How does a protein grip a surface that offers so little to hold? This site on enolase-phosphatase E1 from Actinomycetes is rich in alanine and glycine, with a tryptophan and scattered polar and charged side chains among them. Our binder, a miniprotein of 68 residues, has to meet both helix and loop there.

Here is the target: MSRAPVRAVVLDIEGTTGSADHVHTVLFPYARERFAAWFAAHRGEPRWTRTLEDIRTTTGAPGLDEAGAVAALHAWTDADVKAAPLKALQGEIWAAGYADGSLHGHVYDDVPEALARWQAAGIERHIYSSGSAAAQRNWFAHSNHGDLTGLLDGYFDLTTAGPKREPDSYRTISRALAVPPGHTLFLSDVAAELDAAAGAGWQTLAVRRPDDPRGTAVDGHPVLGDLTALHLPTDPDHDPAPAAP

And here is the starting binder: RRRRSSDDDLFFLSEEDQALMREFFRSVGALDENFSEDSLRALHRIFLAQYKTDDVTFDDFLAFYERR

Predicted structure:
Amino acid sequence: MSRAPVRAVVLDIEGTTGSADHVHTVLFPYARERFAAWFAAHRGEPRWTRTLEDIRTTTGAPGLDEAGAVAALHAWTDADVKAAPLKALQGEIWAAGYADGSLHGHVYDDVPEALARWQAAGIERHIYSSGSAAAQRNWFAHSNHGDLTGLLDGYFDLTTAGPKREPDSYRTISRALAVPPGHTLFLSDVAAELDAAAGAGWQTLAVRRPDDPRGTAVDGHPVLGDLTALHLPTDPDHDPAPAAP
Amino acid sequence: RRRRSSDDDLFFLSEEDQALMREFFRSVGALDENFSEDSLRALHRIFLAQYKTDDVTFDDFLAFYERR
């Protein structure tokens, strides 16, 4: 293999490090099952009042009661409607679930060893996802493989880097990392994102997990089924970045 | 022969609208809960937005709910 040296790897989450379906098959049902209990547990608190009032405002129903609010949250969840009070309450419930160990971020079995291997080689490891950096940290801090945050150097999101299908977003990441684009590798399952990274001068590899219903090809990009055998060439003249905390 | 448009049959709900309302009421737990009128007005707005329909009035929605 004649790949250029890699100083930084940037990874997507859904479909790459973790299951593409995890949000819809685990996170959404988890919160849906807990909306009623959340209202019961926080009755009399300011956050109960704010949450109910936000739903009243969003639905245009100033007399909406707790049962109606729960029904509205269920309806929005089932239709994948991105209502602001729904997103806020989901985030609170998920954070509590992560904290008490009843909820985990999904990470494929090959990912922790790959991250550790790259860390030992002095390669920086960063996540780039449309989810907020806080949500990304929670996913990896409370993964099904335990706390993986010590294997990651940082997290990029739409606020810090921009949309994932725009080459300028990858140029922004390159400047933040102070790593030349030709020494940065992007791992993703989405051709348009890989195209954008390549357009910024990055190296790219597509990842398609065996259970992905889209099949095994990603147009215009070499494809890996897993990360087990992915060893990356390094530049022996470069001082590696410090390991993440 | 029936006269038809999206808003032309105030005496009957279409079978499609009835099926959508049954699915919706099941999903929000209407069999297990008695909703206030304010709650039903909120749910009606969500139903209309979700299914991109404007031919189910609140009175139709309420009548269907009452027969659930």
């Amino acid at each position: 293999m004649s790949r250029a040296p890699v100083r930084a790897v940037v990874l997507d989450i859904e479909g790459t490090t973790g299951s593409a379906d995890h949000v819809h098959t685990v996170l959404f049902p988890y919160a849906r099952e807990r909306f009623a209990a959340w209202f019961a547990a926080h009755r009399g608190e300011p956050r109960w009042t704010r949450t109910l009032e936000d739903i009243r405002t969003t639905t245009g129903a100033p007399g909406l009661d707790e049962a109606g609010a729960v029904a509205a949250l269920h309806a929005w969840t089932d239709a994948d409607v991105k209502a602001a009070p729904l997103k806020a309450l989901q985030g609170e419930i998920w954070a509590a679930g992560y904290a008490d160990g009843s909820l985990h971020g999904h990470v494929y079995d090959d990912v922790p060893e790959a991250l550790a291997r790259w860390q030992a080689a002095g390669i920086e490891r960063h996540i780039y996802s449309s989810g907020s950096a806080a949500a990304q940290r929670n996913w990896f801090a409370h993964s099904n493989h335990g706390d993986l945050t010590g294997l990651l150097d940082g997290y990029f999101d739409l606020t810090t880097a921009g949309p994932k299908r725009e080459p300028d977003s990858y140029r922004t990441i390159s400047r933040a990392l102070a790593v030349p684009p030709g020494h940065t590798l992007f791992l993703s399952d989405v051709a348009a994102e890989l195209d954008a990274a390549a357009g910024a001068g990055w190296q790219t590899l597509a990842v398609r997990r065996p259970d992905d219903p889209r099949g095994t090809a990603v147009d215009g990009h070499p494809v890996l089924g897993d990360l087990t055998a992915l060893h990356l060439p390094t530049d022996p003249d470069h001082d590696p970045a410090p390991a993440a905390p | 022969r029936r006269r038809r448009s999206s808003d032309d049959d105030l005496f009957f709900l279409s079978e499609e609208d009835q099926a959508l309302m049954r699915e919706f009421f099941r999903s929000v737990g209407a069999l297990d809960e008695n909703f206030s009128e304010d709650s039903l007005r909120a749910l009606h707005r969500i139903f209309l937005a979700q299914y991109k329909t404007d031919d189910v009035t609140f009175d139709d929605f309420l009548a269907f709910y009452e027969r659930r």

Every structure and outcome here is computed rather than measured, with effects obtained by comparing predicted interfaces. Each round mutates the working design, meaning the best binder so far.

We begin with F35A and A42Q. The binder's F35, in a loop, rests on the target's A67 and A71, while its A42, in the third helix, sits against the target's T59. This variant is predicted to bind far less tightly than the starting design, and no reliable pose emerges. Losing a broad ring could uncover the alanines, and glutamine could crowd the threonine, but we cannot separate the two effects.

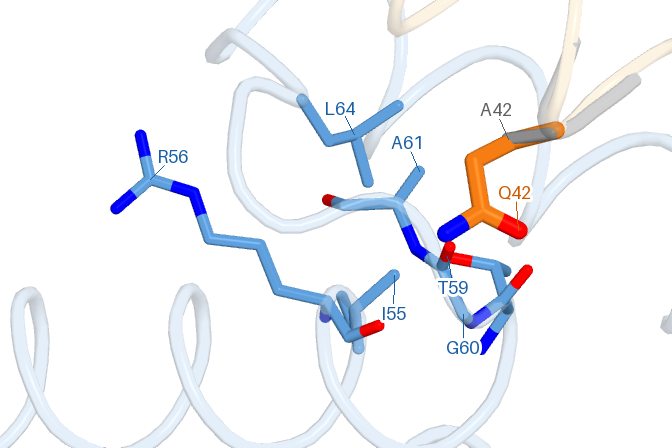
A42Q laid onto the earlier pose near target T59, G60 and A61, with the old side chain gray, the new one orange and the target's residues blue. Only one of the repeated predictions is pictured each time, with dashes for its possible hydrogen bonds; the text follows the consensus of the predictions, so the two can differ.

Round two pairs F24M with I46P. F24, in the binder's second helix, lies on target A75, and I46, in the third, on target A72 and W76. In the model, the pair appears to impair binding severely, leaving the binder without a convincing position. Proline is a natural suspect, since it lacks the amide hydrogen a helix needs, although the lost ring may matter too.

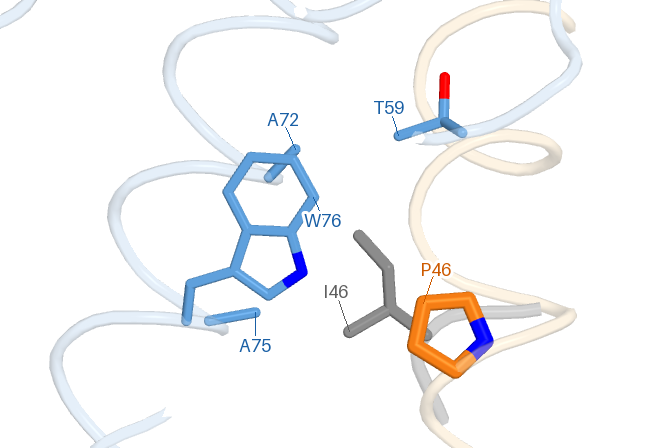
I46P laid onto the earlier pose, beside target A72, A75 and W76.

Next comes A49Q, at a third-helix position with no consistent contact with the target. Predicted affinity turns out higher. The glutamine makes no lasting contact either, so the interface does not explain the gain. Q49 joins the working design.

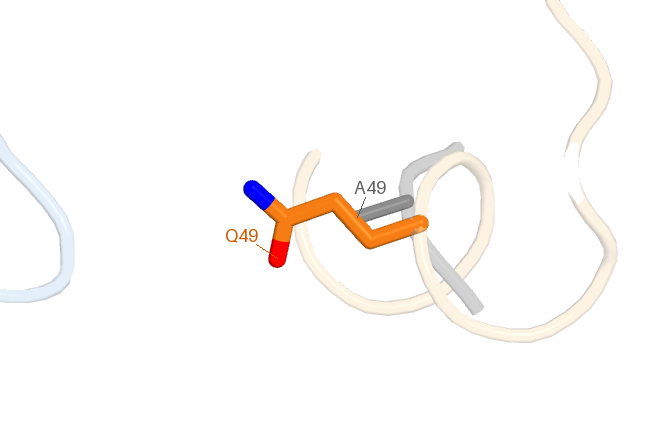
A49Q, with no target residue near enough to be drawn.

Round four tries A42E alone, replacing the methyl group that meets target T59. Carrying it, the binder is expected to interact far more weakly than the working design. Its placement becomes uncertain, and I infer that this spot by the target's loop has little room for a long side chain, especially a charged one.

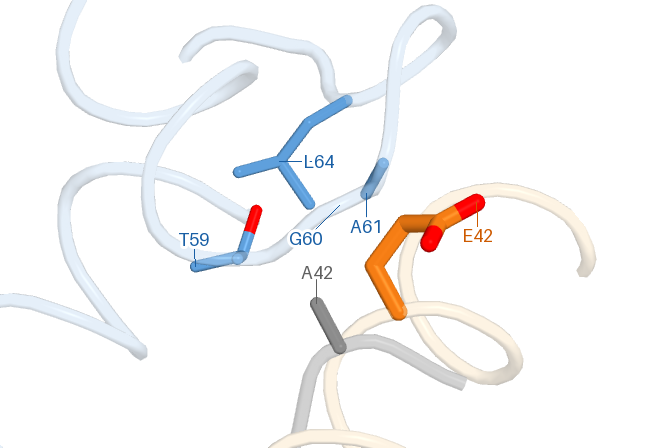
A42E beside target T59, G60, A61 and L64.

Now take V28L with F35M. The binder's V28, in the second helix, touches target A71 and A75, and F35 covers target A67 and A71. Together they are a large predicted loss for binding, with no dependable pose. Both replacements are hydrophobic, which suggests that shape matters here as well as oiliness.

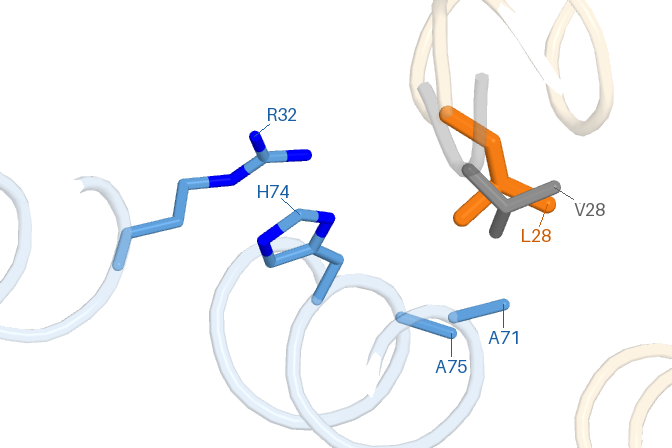
V28L among target R32, A71, H74 and A75.

Round six combines S27Y and A42Y. The binder's S27 hydrogen-bonds to target D78 and makes a backbone hydrogen bond with target R32, while A42 adjoins target T59. Assuming the binder acquires both tyrosines, the modelled complex will be far less stable. No trustworthy arrangement is found, perhaps because one or both rings overfill spaces that held small residues.

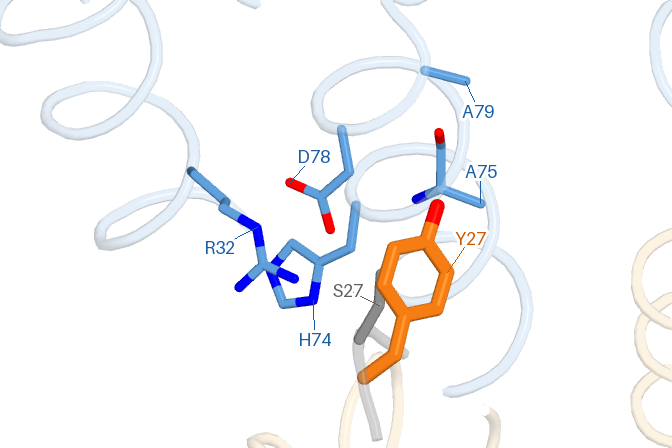
S27Y near target R32, H74 and D78.

Then we have V28I and Q50I. The valine contacts target A71 and A75, and the glutamine, in the third helix, leans on target A79. This variant is predicted to bind far more tightly, and it becomes the working design.

I28 now lies against target H74 and A75, with a backbone hydrogen bond to H74, and I50 spans target A75 and A79. The binder's R45 and I46 settle against target T59, while its S27 lets go of target D78. Extra nonpolar surface over the alanines plausibly helps, though neither mutation can claim the credit alone.

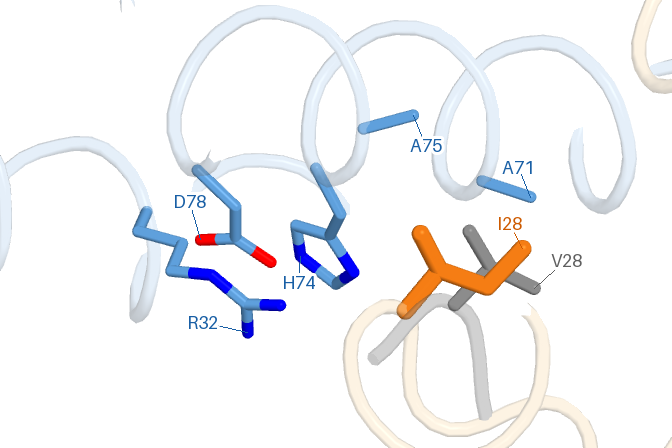
V28I with target R32, A71, H74, A75 and D78.

Round eight is I46A, at a residue now touching target T59, A72 and W76. By calculation, it appears to impair binding greatly, and the pose is no longer well defined. Alanine suits a helix, so the likely cost is lost packing: a methyl group probably cannot reach the tryptophan.

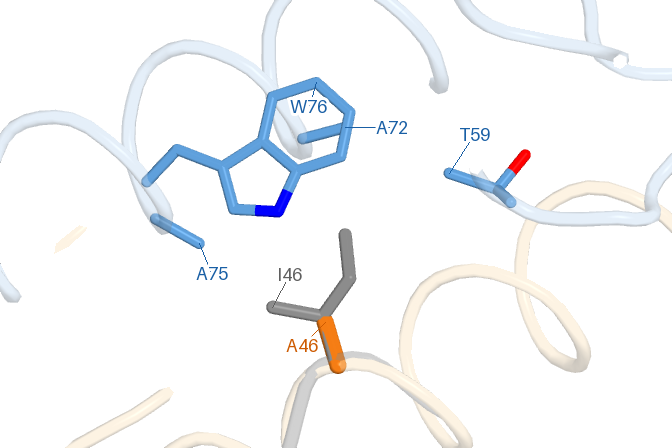
I46A laid onto the earlier pose, facing target T59, A72 and W76.

We turn to A42L with R45I. Both original residues touch target T59, and the arginine also hydrogen-bonds to its backbone. Computed affinity turns out much lower, with no credible pose. Isoleucine cannot donate that side-chain bond, and leucine fits the idea of crowding at position 42, so either could be responsible.

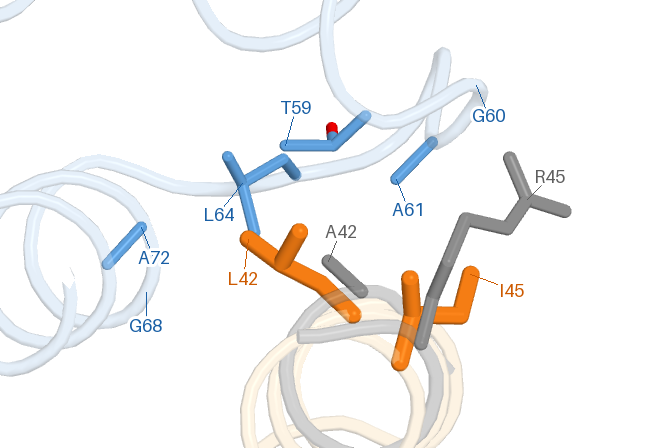
A42L and R45I near target T59, G60, A61 and L64.

Round ten tests I46T, again at the isoleucine lying on target T59, A72 and W76. Carrying threonine, the binder forms a far weaker predicted interaction and has no settled placement. Threonine keeps the branch at the beta carbon, but it is shorter, and its hydroxyl probably pays a price for leaving water in this largely nonpolar spot.

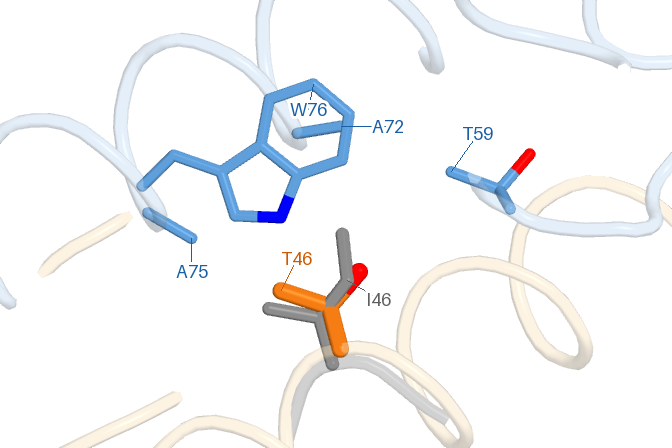
I46T next to target T59, A72, A75 and W76.

Next are S36D and D38T. The binder's loop residue S36 only grazes target G63 and D65. Its D38, in the third helix, rests on target G63 and hydrogen-bonds to that backbone. The combination is a heavy loss for modelled binding.

T38 touches target A61, G63 and L64 without that bond, and D36 sits close to the target's D65. The binder's F35 also comes away from target A67 and G68. Repulsion between the aspartates may be displacing the loop, though the threonine could contribute.

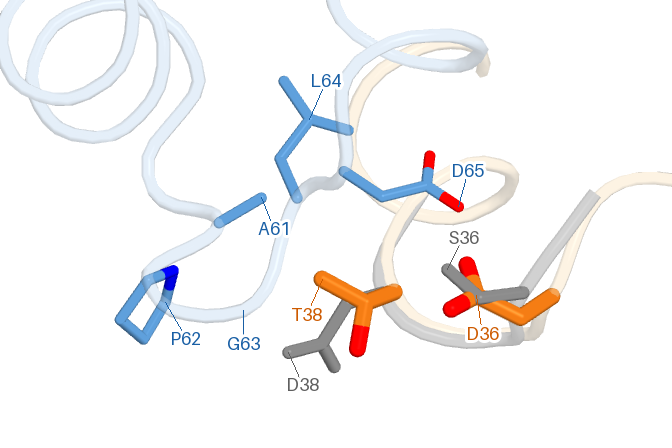
D38T and S36D along the target loop from A61 to D65.

Round twelve brings E33T and I46V. E33, in the binder's loop, just brushes target A67, while I46 contacts target T59, A72 and W76. With both mutations, the complex is expected to be more stable, and we carry them forward.

T33 still only skims target A67, and V46 keeps just the contact with target W76. The binder's I28 shifts from target H74 and A75 to A71, its L43 gains target A72, and its S27 regains the bond to target D78, while its D38 loses the bond to target G63. Valine is shaped like threonine but has a nonpolar side chain, so it may preserve the packing while letting the helices resettle. Its share of the gain is not isolated.

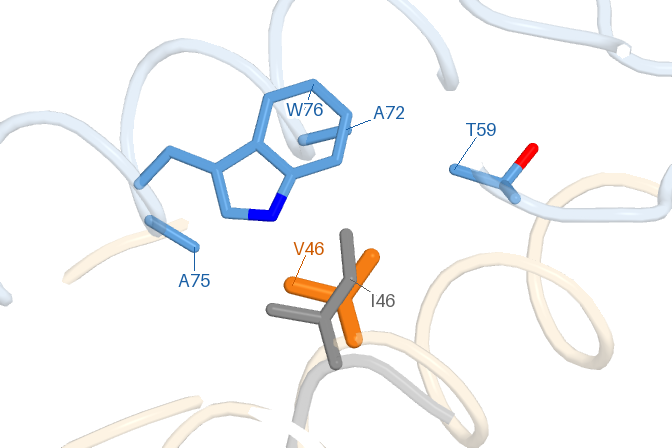
I46V with target T59, A72, A75 and W76.

Now consider R45E and V46D. At this point the binder's R45 only lightly touches target T59 and G60, and its V46 rests on target W76. The variant is predicted to bind less tightly than the working design, and it adopts a different pose. E45 has no persistent contact, while D46 lies on target A71 and A75, near the like-charged D78. A carboxylate probably makes a poor substitute for nonpolar packing against tryptophan.

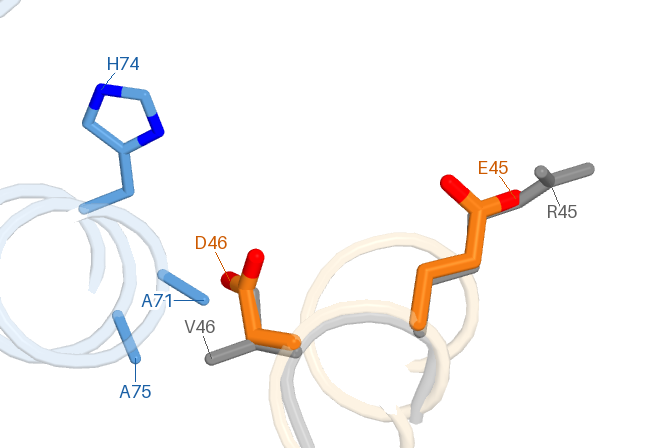
V46D and R45E near target A71, H74 and A75, with the old binder laid onto the new pose.

Round fourteen is D38A, where the aspartate sits against target G63. It appears to leave predicted binding about the same. Alanine makes the same contact, suggesting that the carboxylate adds little now that its hydrogen bond is gone. The working design keeps D38.

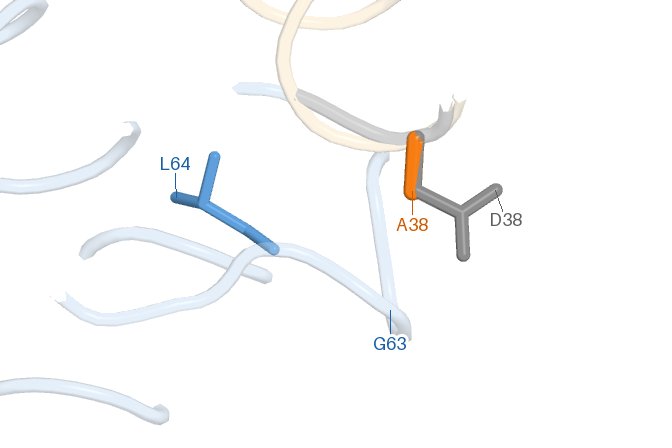
D38A beside target G63 and L64.

We come to I28M and F35N. The binder's I28 meets target A71, and its F35 spreads over target A67, G68 and A71. Predicted affinity turns out far lower, without a reliable pose. Flexible methionine and small, polar asparagine may both cover this flat patch poorly.

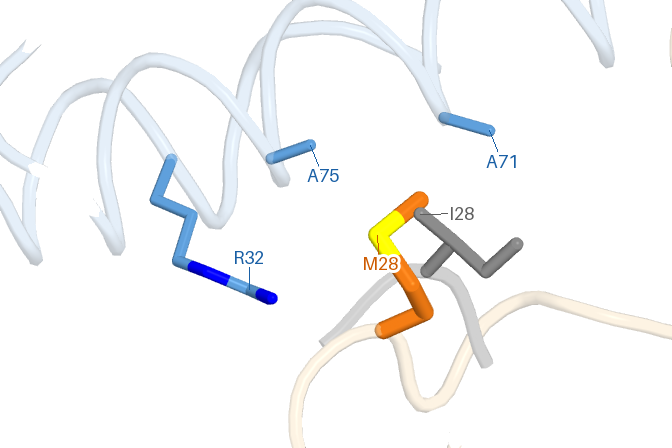
I28M near target R32, A71 and A75.

The best design overall is therefore the one from round twelve, carrying V28I, E33T, I46V, A49Q and Q50I. It is predicted to bind far better than the start, with a confidently modelled interface.

Its sequence is: RRRRSSDDDLFFLSEEDQALMREFFRSIGALDTNFSEDSLRALHRVFLQIYKTDDVTFDDFLAFYERR

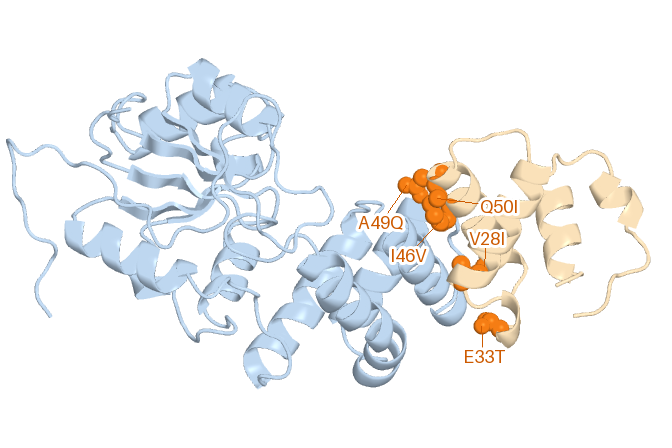
The whole final complex, with the target pale blue, the binder pale orange and the side chains that differ from the start as orange spheres.

So what does this target want? The predictions favor well-fitted nonpolar cover for its alanine-rich helix. The binder's F35 lies over target A67, G68 and A71, its I28 and L43 meet target A71, and its F24 and I50 meet target A75, with I50 extending to A79. Every replacement of F35 fares badly, though always alongside another mutation. At binder position 46, facing target W76, the preference is valine or isoleucine, and at position 42, against target T59, it is alanine.

Polar contacts frame this core: binder S27 bonds with target R32 and D78, binder S39 with target D65, and, in the final model, binder Q49 with target W76. Binder position 38 accepts alanine as readily as aspartate. The predictions argue against larger residues at 42, against alanine, proline or polar residues at 46, and, more tentatively, against placing acidic side chains beside the target's D65 or D78.